Sequence changes in an antibody Fv designed against PTS sugar transporter subunit IIB

The target was PTS sugar transporter subunit IIB from Bacillaceae: MRNILLVCAAGMSTSLLVQKMEKEAASMGHEGKIWAVSVDEINAHIDSADIVLVGPQIRYKLPKLKELGNEKGIPVEMINPSDYGMMNARNILEASFKILDGKGA

The starting Fv, numbered sequentially along each chain, was: VH: QVQLRESGPGLVKPSQTLSLTCTVSGDSISKGYYDWNWIRQRPGRGLEWIGYIDYKGNTLYNPSLRSRIAISLETAKNQLSLRLSSVSAADTAIYYCARTLHVDLDDGAYTAFDFWGQGTLVTVSS VL: DIQMTQSPSSLSASVGDRVTITCRASHNIGKELNWYQQKPGKAPKLLIYAASNLESGVPSRFSGSGSRTDFTLTISSLQPEDFAAYYCQQQPLGIATFGQGTRLEIK

Co-folded model of the target and the binder:
Amino acid sequence: MRNILLVCAAGMSTSLLVQKMEKEAASMGHEGKIWAVSVDEINAHIDSADIVLVGPQIRYKLPKLKELGNEKGIPVEMINPSDYGMMNARNILEASFKILDGKGA
Amino acid sequence: QVQLRESGPGLVKPSQTLSLTCTVSGDSISKGYYDWNWIRQRPGRGLEWIGYIDYKGNTLYNPSLRSRIAISLETAKNQLSLRLSSVSAADTAIYYCARTLHVDLDDGAYTAFDFWGQGTLVTVSS
Amino acid sequence: DIQMTQSPSSLSASVGDRVTITCRASHNIGKELNWYQQKPGKAPKLLIYAASNLESGVPSRFSGSGSRTDFTLTISSLQPEDFAAYYCQQQPLGIATFGQGTRLEIK
Repeated sequence: MRNILLVCAAGMSTSLLVQKMEKEAASMGHEGKIWAVSVDEINAHIDSADIVLVGPQIRYKLPKLKELGNEKGIPVEMINPSDYGMMNARNILEASFKILDGKGA
Repeated sequence: QVQLRESGPGLVKPSQTLSLTCTVSGDSISKGYYDWNWIRQRPGRGLEWIGYIDYKGNTLYNPSLRSRIAISLETAKNQLSLRLSSVSAADTAIYYCARTLHVDLDDGAYTAFDFWGQGTLVTVSS
Repeated sequence: DIQMTQSPSSLSASVGDRVTITCRASHNIGKELNWYQQKPGKAPKLLIYAASNLESGVPSRFSGSGSRTDFTLTISSLQPEDFAAYYCQQQPLGIATFGQGTRLEIK
């Protein structure tokens, strides 16, 4: 089970990306929760995540978000801007699993 | 204080590459967490975002134009550039550069284009 | 791809009128919507960011409202300098999209 948390600029704006990621993850046989929160909600959700993916529009917050992730042993990575904007769910998932596979070894 | 100015040839022939430069003054393009955008406006039409480059050189392009776009930073001159390949009459437009503002509010982070250049007209004609 | 439908495409109004321009997003974009004014021969100018926040130096007769999918720009008492084109814009996934614009004309 691998839980993937997306952290975005605000609100519900990435719900379509989450839906595409859930559909693609199911086709890949992945089990786990995929959800998105705004950047101000991260503290309430990060403990439930195995990896945090950060939207490119808030990349200026990435250093502090990586500090939070390091303190909790949770990888925090920015989503490739092209994959995010094009909603390339498979690329985003594959990049996430590569990171988790390297950590979990 | 921050000012942007576009420059480049006003006339480009079909199938050639359109090349534009945006010169930024009053701030550094490699300092801070700004995105630097190209936006165009075809005659009698609305605004069309072309793409951005950020301070680290990461790019994002409009999917309808992506195969023809290259945006780059020239940090020594505090400039960004646009190359648009294989142009046609449909690429005739006023081209603007613009800065992305990042704003933290109580409920999240938000963006907008806060500074724009005056625009430069590029005509694609035989 | 998130589409923006802006209406009306054009509008005639008199000085002193209350004017309303709307944008609809094809998906929930929260409050991630901006409004711009463009006068003839000029670059666009930011009016409102995050749906309702007035940019510095913009007159208080301009206001914005809405969230999720439906957004409104209001000019409470139209002035001669307000005759311009108006555009909404969103960028929640990084790719920016503008509404097609509304041309506000004097009548």

All structures and effects on binding were computed with a model rather than measured.

Round 1 tested heavy-chain D54N. Asp54 lay against target Arg59 and formed a salt bridge with it. Once the change was made, the Fv was predicted to grip the target far more loosely than its parent, the starting design. The variant could not be placed reliably on the target. Asparagine keeps the shape of aspartate without its charge, so it probably gave up the salt bridge and offered nothing in exchange. The change was dropped.

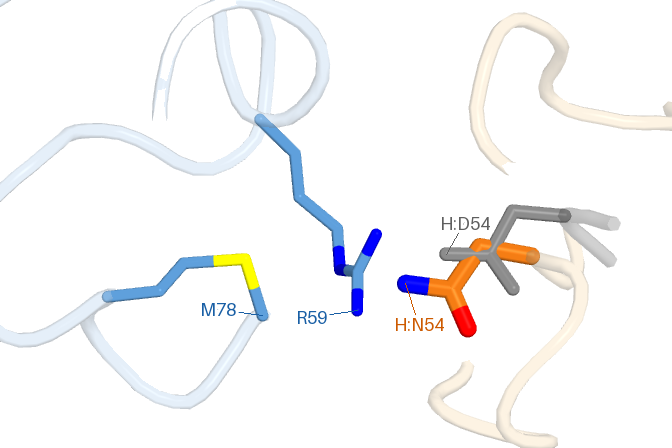
Heavy-chain D54N, with the old side chain in gray, the new one in orange and target Arg59 and Met78 in blue. The close-ups each come from a single predicted structure, whose polar contacts are dashed; some don't hold up in repeat predictions, and the text doesn't count them.

Round 2 combined heavy-chain Y33T and Y55N. Tyr33 rested on target Tyr60, while Tyr55 only grazed target Arg59. Set against the parent, the variant was predicted to be a stronger binder, and both changes were carried forward. Thr33 still met Tyr60, and Arg59 gained hydrogen bonds with Asn55 and the backbones of heavy-chain Thr33 and Tyr34. Heavy-chain Asn58 and Leu60 reached target Pro81 and Gly85, respectively, although light-chain Pro92 left target Ser13. Smaller side chains may have let the loops settle around the arginine, but neither change was tested alone.

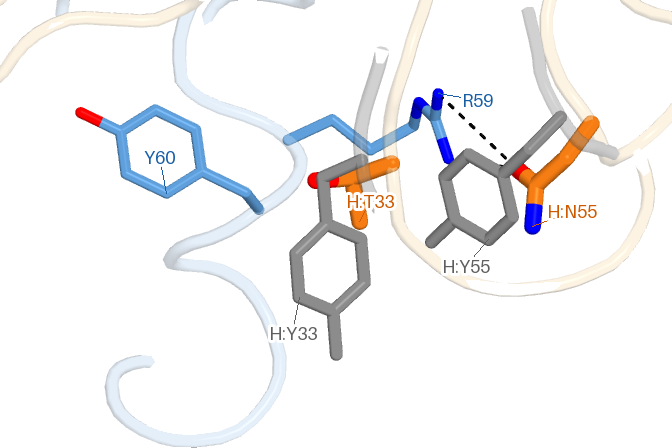
Heavy-chain Y33T and Y55N with target Arg59 and Tyr60.

Round 3 paired heavy-chain G32D and A109V. Gly32 had no consistent target contact, and Ala109 lay against target Ala9. Under these changes, the modelled interface became stronger, and the variant became the parent. Asp32 touched target Tyr60 and made a backbone hydrogen bond to target Arg59, while heavy-chain Thr33 lost its own. Val109 packed against target Ala9 and Ile58 and bonded to Ala9 backbone to backbone. Light-chain Pro92 regained target Ser13, and heavy-chain Asp104 stopped packing against Tyr60. The extra methyl groups of valine may have improved the nonpolar fit, although the gain could have come from either change.

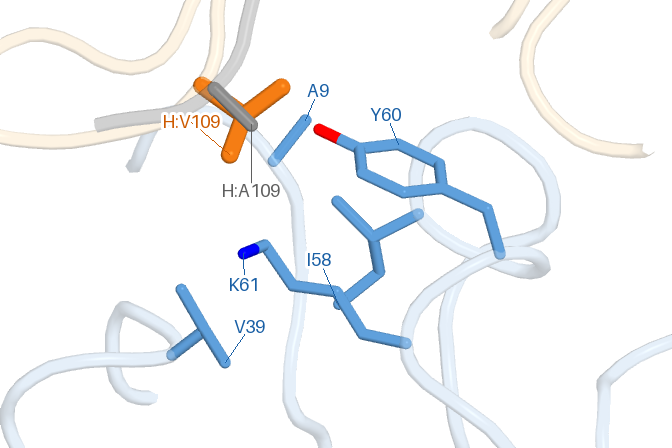
Heavy-chain A109V with target Ala9, Val39, Ile58, Tyr60 and Lys61.

Round 4 introduced heavy-chain L105H and light-chain G94Q. Leu105 made no lasting contact with the target, and Gly94 only brushed target Gln57. Following these changes, the target was predicted to be bound less well than by the parent, which was retained. His105 also stayed clear of the target, whereas Gln94 met target Pro56, Gln57 and Tyr84. Added contact thus did not guarantee improvement. Glutamine may have crowded the site or restricted a loop that relied on glycine, but an effect of His105 could not be excluded.

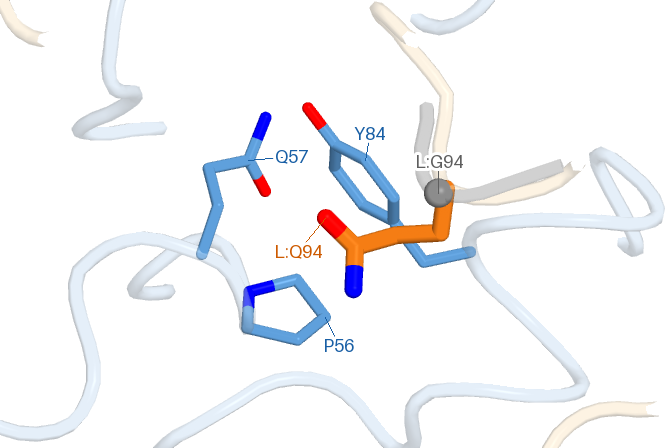
Light-chain G94Q with target Pro56, Gln57 and Tyr84.

Round 5 tested light-chain E32V, replacing a glutamate that lay against target Ala10. Once it was introduced, the Fv was computed to be neither a tighter nor a weaker binder, and the parent was kept. Val32 made only marginal contact with Ala10, and heavy-chain His102 no longer packed against target Gln57. The charge and reach of this glutamate appeared to contribute little.

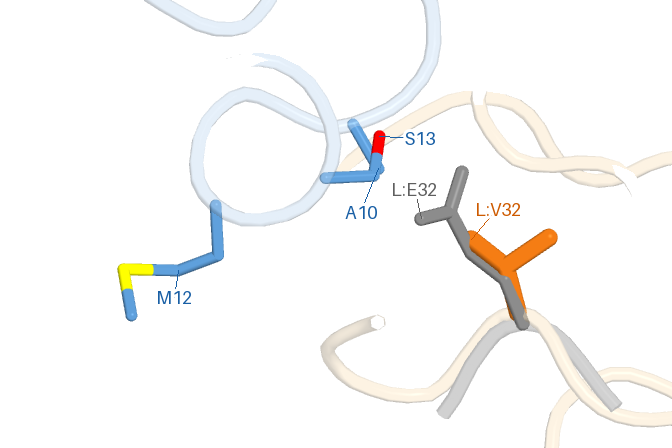
Light-chain E32V with target Ala10, Met12 and Ser13.

Round 6 made heavy-chain N58T, at a residue resting on target Pro81. With this change, the Fv was expected to grip the target about as tightly as the parent, so Asn58 stayed. Thr58 preserved the proline contact, suggesting that either small polar side chain could supply it. Packing was lost between heavy-chain Leu60 and target Gly85 and between heavy-chain His102 and target Gln57, without evident cost.

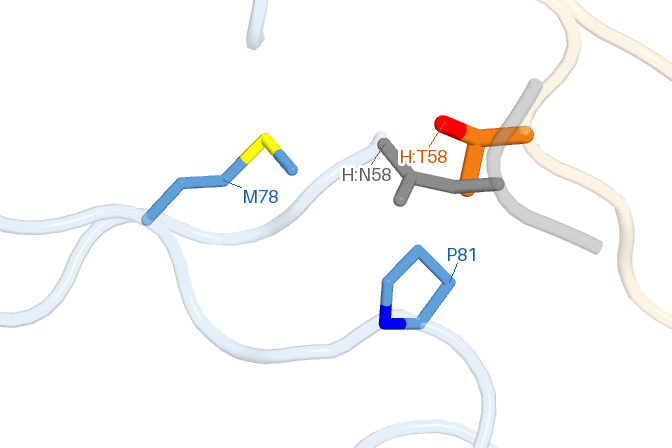
Heavy-chain N58T with target Met78 and Pro81.

Round 7 examined heavy-chain V109W. Val109 contacted target Ala9 and Ile58 and shared a backbone hydrogen bond with Ala9. Compared with the parent, the variant was predicted to be a far weaker binder and was discarded. Trp109 kept those interactions, reached target Tyr60 and Lys61, and bonded to the backbone of target Gln57. However, heavy-chain Asp32 came away from Tyr60, heavy-chain Asn55 lost its hydrogen bond to target Arg59, and heavy-chain Asn58 left target Pro81. The large indole probably made room for itself by displacing the other heavy-chain loops.

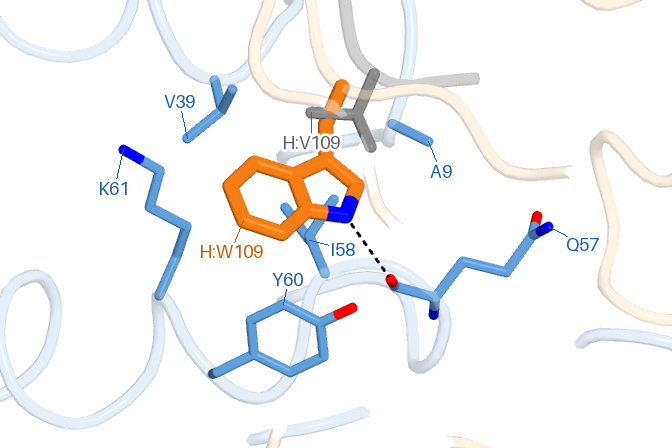
Heavy-chain V109W with target Ala9, Gln57, Ile58, Tyr60 and Lys61.

Round 8 tested heavy-chain D54I, again replacing the aspartate that packed and formed a salt bridge with target Arg59. Under this change, the interface was predicted to become stronger, and Ile54 was carried forward. It lay against both Arg59 and target Met78, and heavy-chain Tyr52 gained contact with target Pro81. Nonpolar packing against the methionine and the aliphatic stem of the arginine probably more than repaid the lost salt bridge, as polar asparagine could not in round 1. Heavy-chain Asp35 still provided Arg59 with a countercharge.

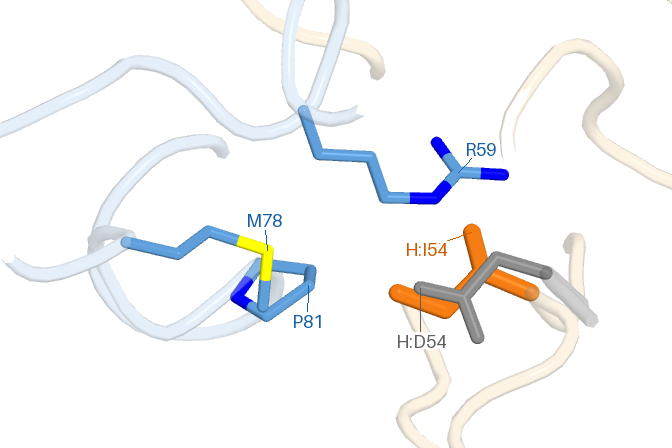
Heavy-chain D54I with target Arg59, Met78 and Pro81.

Round 9 combined heavy-chain Y34I and light-chain E32W. Tyr34 bonded through its backbone to target Arg59, and in this parent Glu32 touched target Ala10 and hydrogen-bonded to target Ser13. Following these changes, predicted binding was poorer than with the parent, and neither was kept. Ile34 retained the backbone bond, while Trp32 lay against target Ala9 and Gln57 instead. Heavy-chain Val109 reached target Tyr60 and the light-chain Pro92 backbone bonded to Gln57, but heavy-chain Asp32 lost Tyr60 and heavy-chain Asn55 lost its bond to Arg59. Either change may have shifted how the Fv sat.

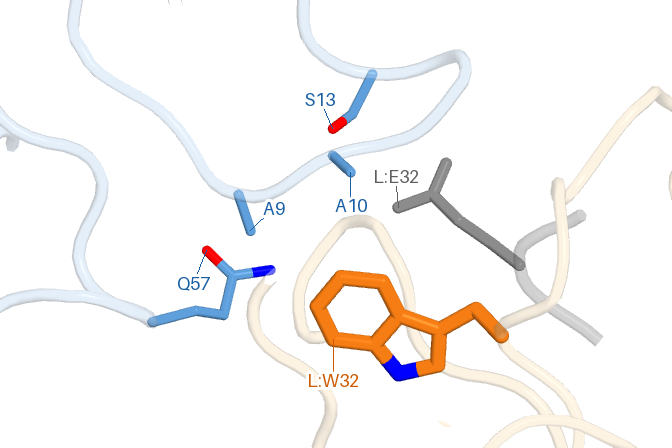
Light-chain E32W with target Ala9, Ala10, Ser13 and Gln57.

Round 10 made light-chain E32K, reversing the charge next to target Ala10 and Ser13. Once lysine was introduced, the modelled Fv bound neither more tightly nor more weakly, and the parent was retained. Lys32 kept both contacts and added a hydrogen bond to the Ala10 backbone. Meanwhile, heavy-chain Asn55 lost its bond to target Arg59 and light-chain Pro92 left Ser13. Together with round 5, this suggested that the site had little preference for charge.

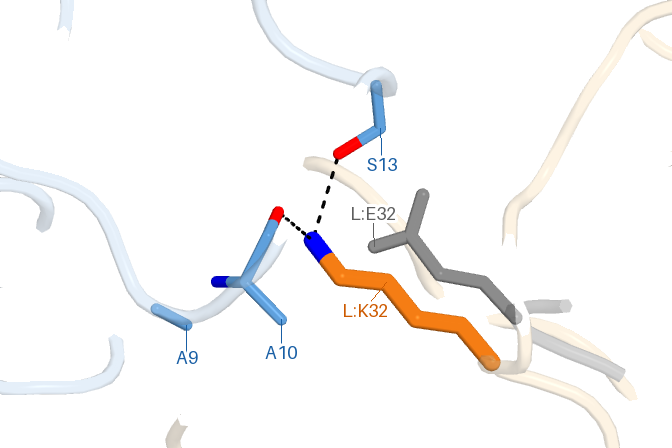
Light-chain E32K with target Ala9, Ala10 and Ser13.

Round 11 paired heavy-chain D35E and L60I. Asp35 formed a salt bridge with target Arg59, and Leu60 covered target Pro81, Ser82 and Gly85. With both changes made, the Fv was predicted to hold the target far more loosely than the parent, and they were dropped. Glu35 maintained the bridge and touched target Gln57, while Ile60 lost Ser82. The backbone bond from light-chain Gln91 to Gln57 disappeared, as did the contact of heavy-chain Tyr52 with Pro81. Although both changes were conservative, the longer acid may have crowded Gln57, or the β-branched isoleucine may have fitted the target helix poorly.

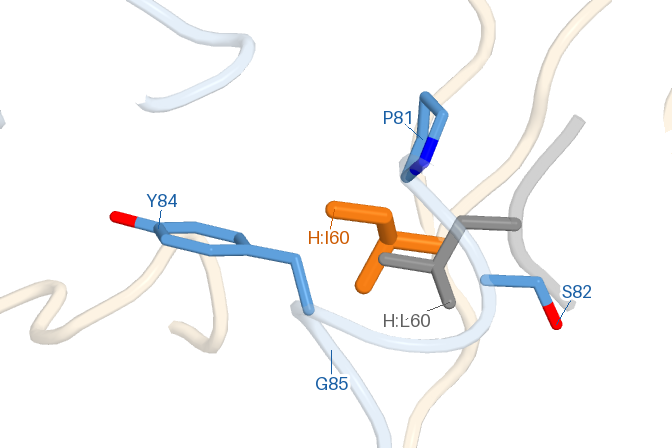
Heavy-chain L60I with target Pro81, Ser82, Tyr84 and Gly85.

Round 12 introduced heavy-chain Y52G and light-chain I95L. Tyr52 rested on target Pro81, and Ile95 on target Gly85. Relative to the parent, the variant was computed to be a much weaker binder and was set aside. Leu95 still met Gly85, but Gly52 had no stable contact, and heavy-chain Asp32 and Thr33 both came away from target Tyr60. Removing the aromatic ring may have left a cavity and loosened neighbouring loops, though its effect was not separated from that of I95L.

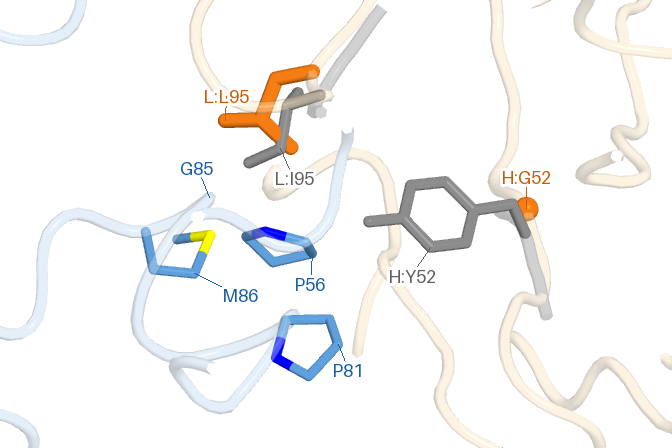
Light-chain I95L and heavy-chain Y52G with target Pro56, Pro81, Gly85 and Met86.

Round 13 combined heavy-chain L60W and light-chain E32Q. Leu60 contacted target Pro81, Ser82 and Gly85, and Glu32 contacted target Ala10 and Ser13. Under these changes, the predicted interface became far weaker, and the parent was kept. The modelled complex was too uncertain for contacts to be assigned. Because light-chain position 32 had tolerated valine and lysine, the bulk of tryptophan against the target helix was the likelier cause, although this remained an inference.

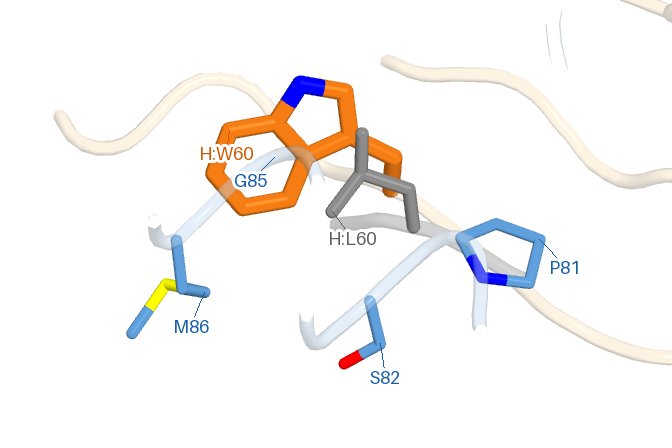
Heavy-chain L60W with target Pro81, Ser82, Gly85 and Met86.

Round 14 tested heavy-chain H102I. His102 lay against target Gln57 and Tyr60 and hydrogen-bonded to the Gln57 backbone. Following the change, the target was expected to be bound about as well as by the parent, and histidine was retained. Ile102 kept only the Tyr60 contact. The interactions with Gln57 were perhaps worth little, or nonpolar contact with the tyrosine ring offset their loss.

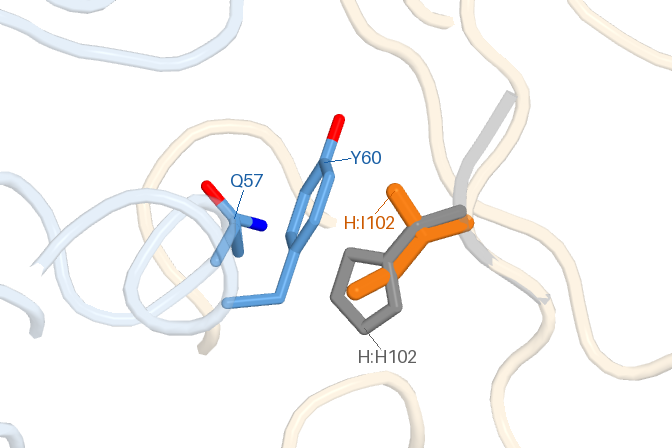
Heavy-chain H102I with target Gln57 and Tyr60.

Round 15 paired heavy-chain I54L and light-chain L93F. Ile54 touched target Arg59 and Met78, and Leu93 sat among target Ser13, Tyr84 and Met87. Once these changes were introduced, the Fv became a weaker predicted binder, and neither was adopted. Leu54 kept Arg59 but exchanged Met78 for target Pro81, while Phe93 added target Leu17 to the existing contacts. Loss of the methionine contact or crowding by the phenyl ring could each have been responsible.

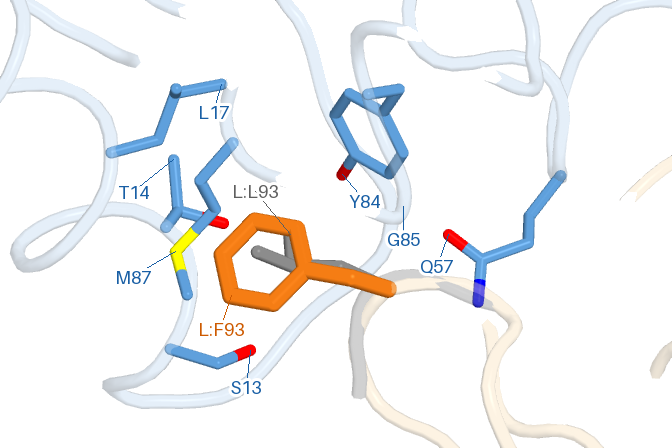
Light-chain L93F with target Ser13, Leu17, Tyr84 and Met87.

Round 16 examined light-chain L93H, replacing the leucine that met target Ser13, Tyr84 and Met87. With this change, the Fv was predicted to grip the target more loosely than the parent, so leucine stayed. His93 kept Ser13 and Met87 but lost Tyr84. Heavy-chain Asn55 also lost its bond to target Arg59, and light-chain Pro92 left Ser13. A flat, polar ring probably suited this largely hydrophobic site less well than an aliphatic side chain.

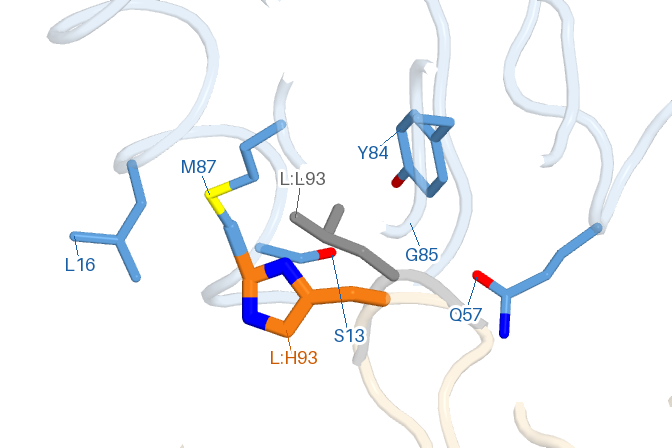
Light-chain L93H with target Ser13, Tyr84 and Met87.

The best design was that of round 8, which carried heavy-chain G32D, Y33T, D54I, Y55N and A109V. It had a confidently modelled interface and was predicted to bind far better than the starting design. Its sequence was: VH: QVQLRESGPGLVKPSQTLSLTCTVSGDSISKDTYDWNWIRQRPGRGLEWIGYIINKGNTLYNPSLRSRIAISLETAKNQLSLRLSSVSAADTAIYYCARTLHVDLDDGVYTAFDFWGQGTLVTVSS VL: DIQMTQSPSSLSASVGDRVTITCRASHNIGKELNWYQQKPGKAPKLLIYAASNLESGVPSRFSGSGSRTDFTLTISSLQPEDFAAYYCQQQPLGIATFGQGTRLEIK

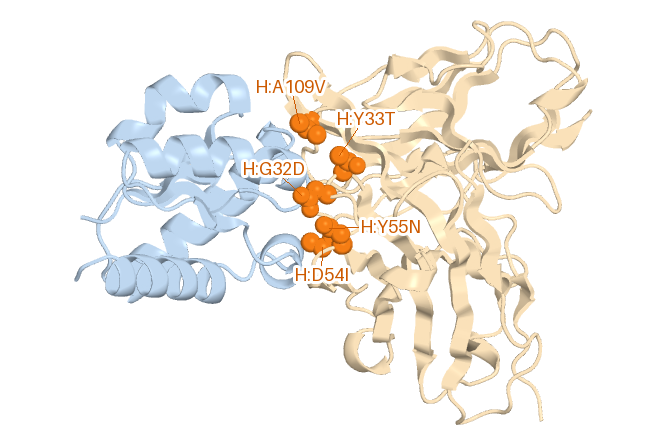
The whole final complex, with the target in pale blue, the Fv in pale orange and side chains differing from the start as orange spheres.

Overall, the predictions favored a binder that surrounded target Arg59 and Tyr60. On the heavy chain, this meant a salt bridge from Asp35, backbone hydrogen bonds from positions 32 and 34, small polar residues at 33 and 55 (tested only together), and isoleucine at 54 to reach target Met78. Heavy-chain Asp104 added a salt bridge to target Lys61 but was never varied. Around this centre, the predictions favored closely fitted, largely nonpolar side chains: heavy-chain Val109 against target Ala9 and Ile58, heavy-chain Tyr52 and Leu60 against target Pro81, and light-chain Leu93 against target Tyr84 and Met87. Light-chain position 32 tolerated valine or lysine, and heavy-chain positions 58 and 102 tolerated threonine and isoleucine, respectively.

Single changes argued against asparagine at heavy-chain 54, tryptophan at heavy-chain 109 and histidine at light-chain 93. Paired changes suggested, less certainly, avoiding the loss of heavy-chain Tyr52, the reshaping of heavy-chain Asp35 or Leu60, and added bulk at light-chain 93 or 94. Extra contacts from a large side chain brought no predicted benefit when they came at the expense of those around target Arg59 and Tyr60.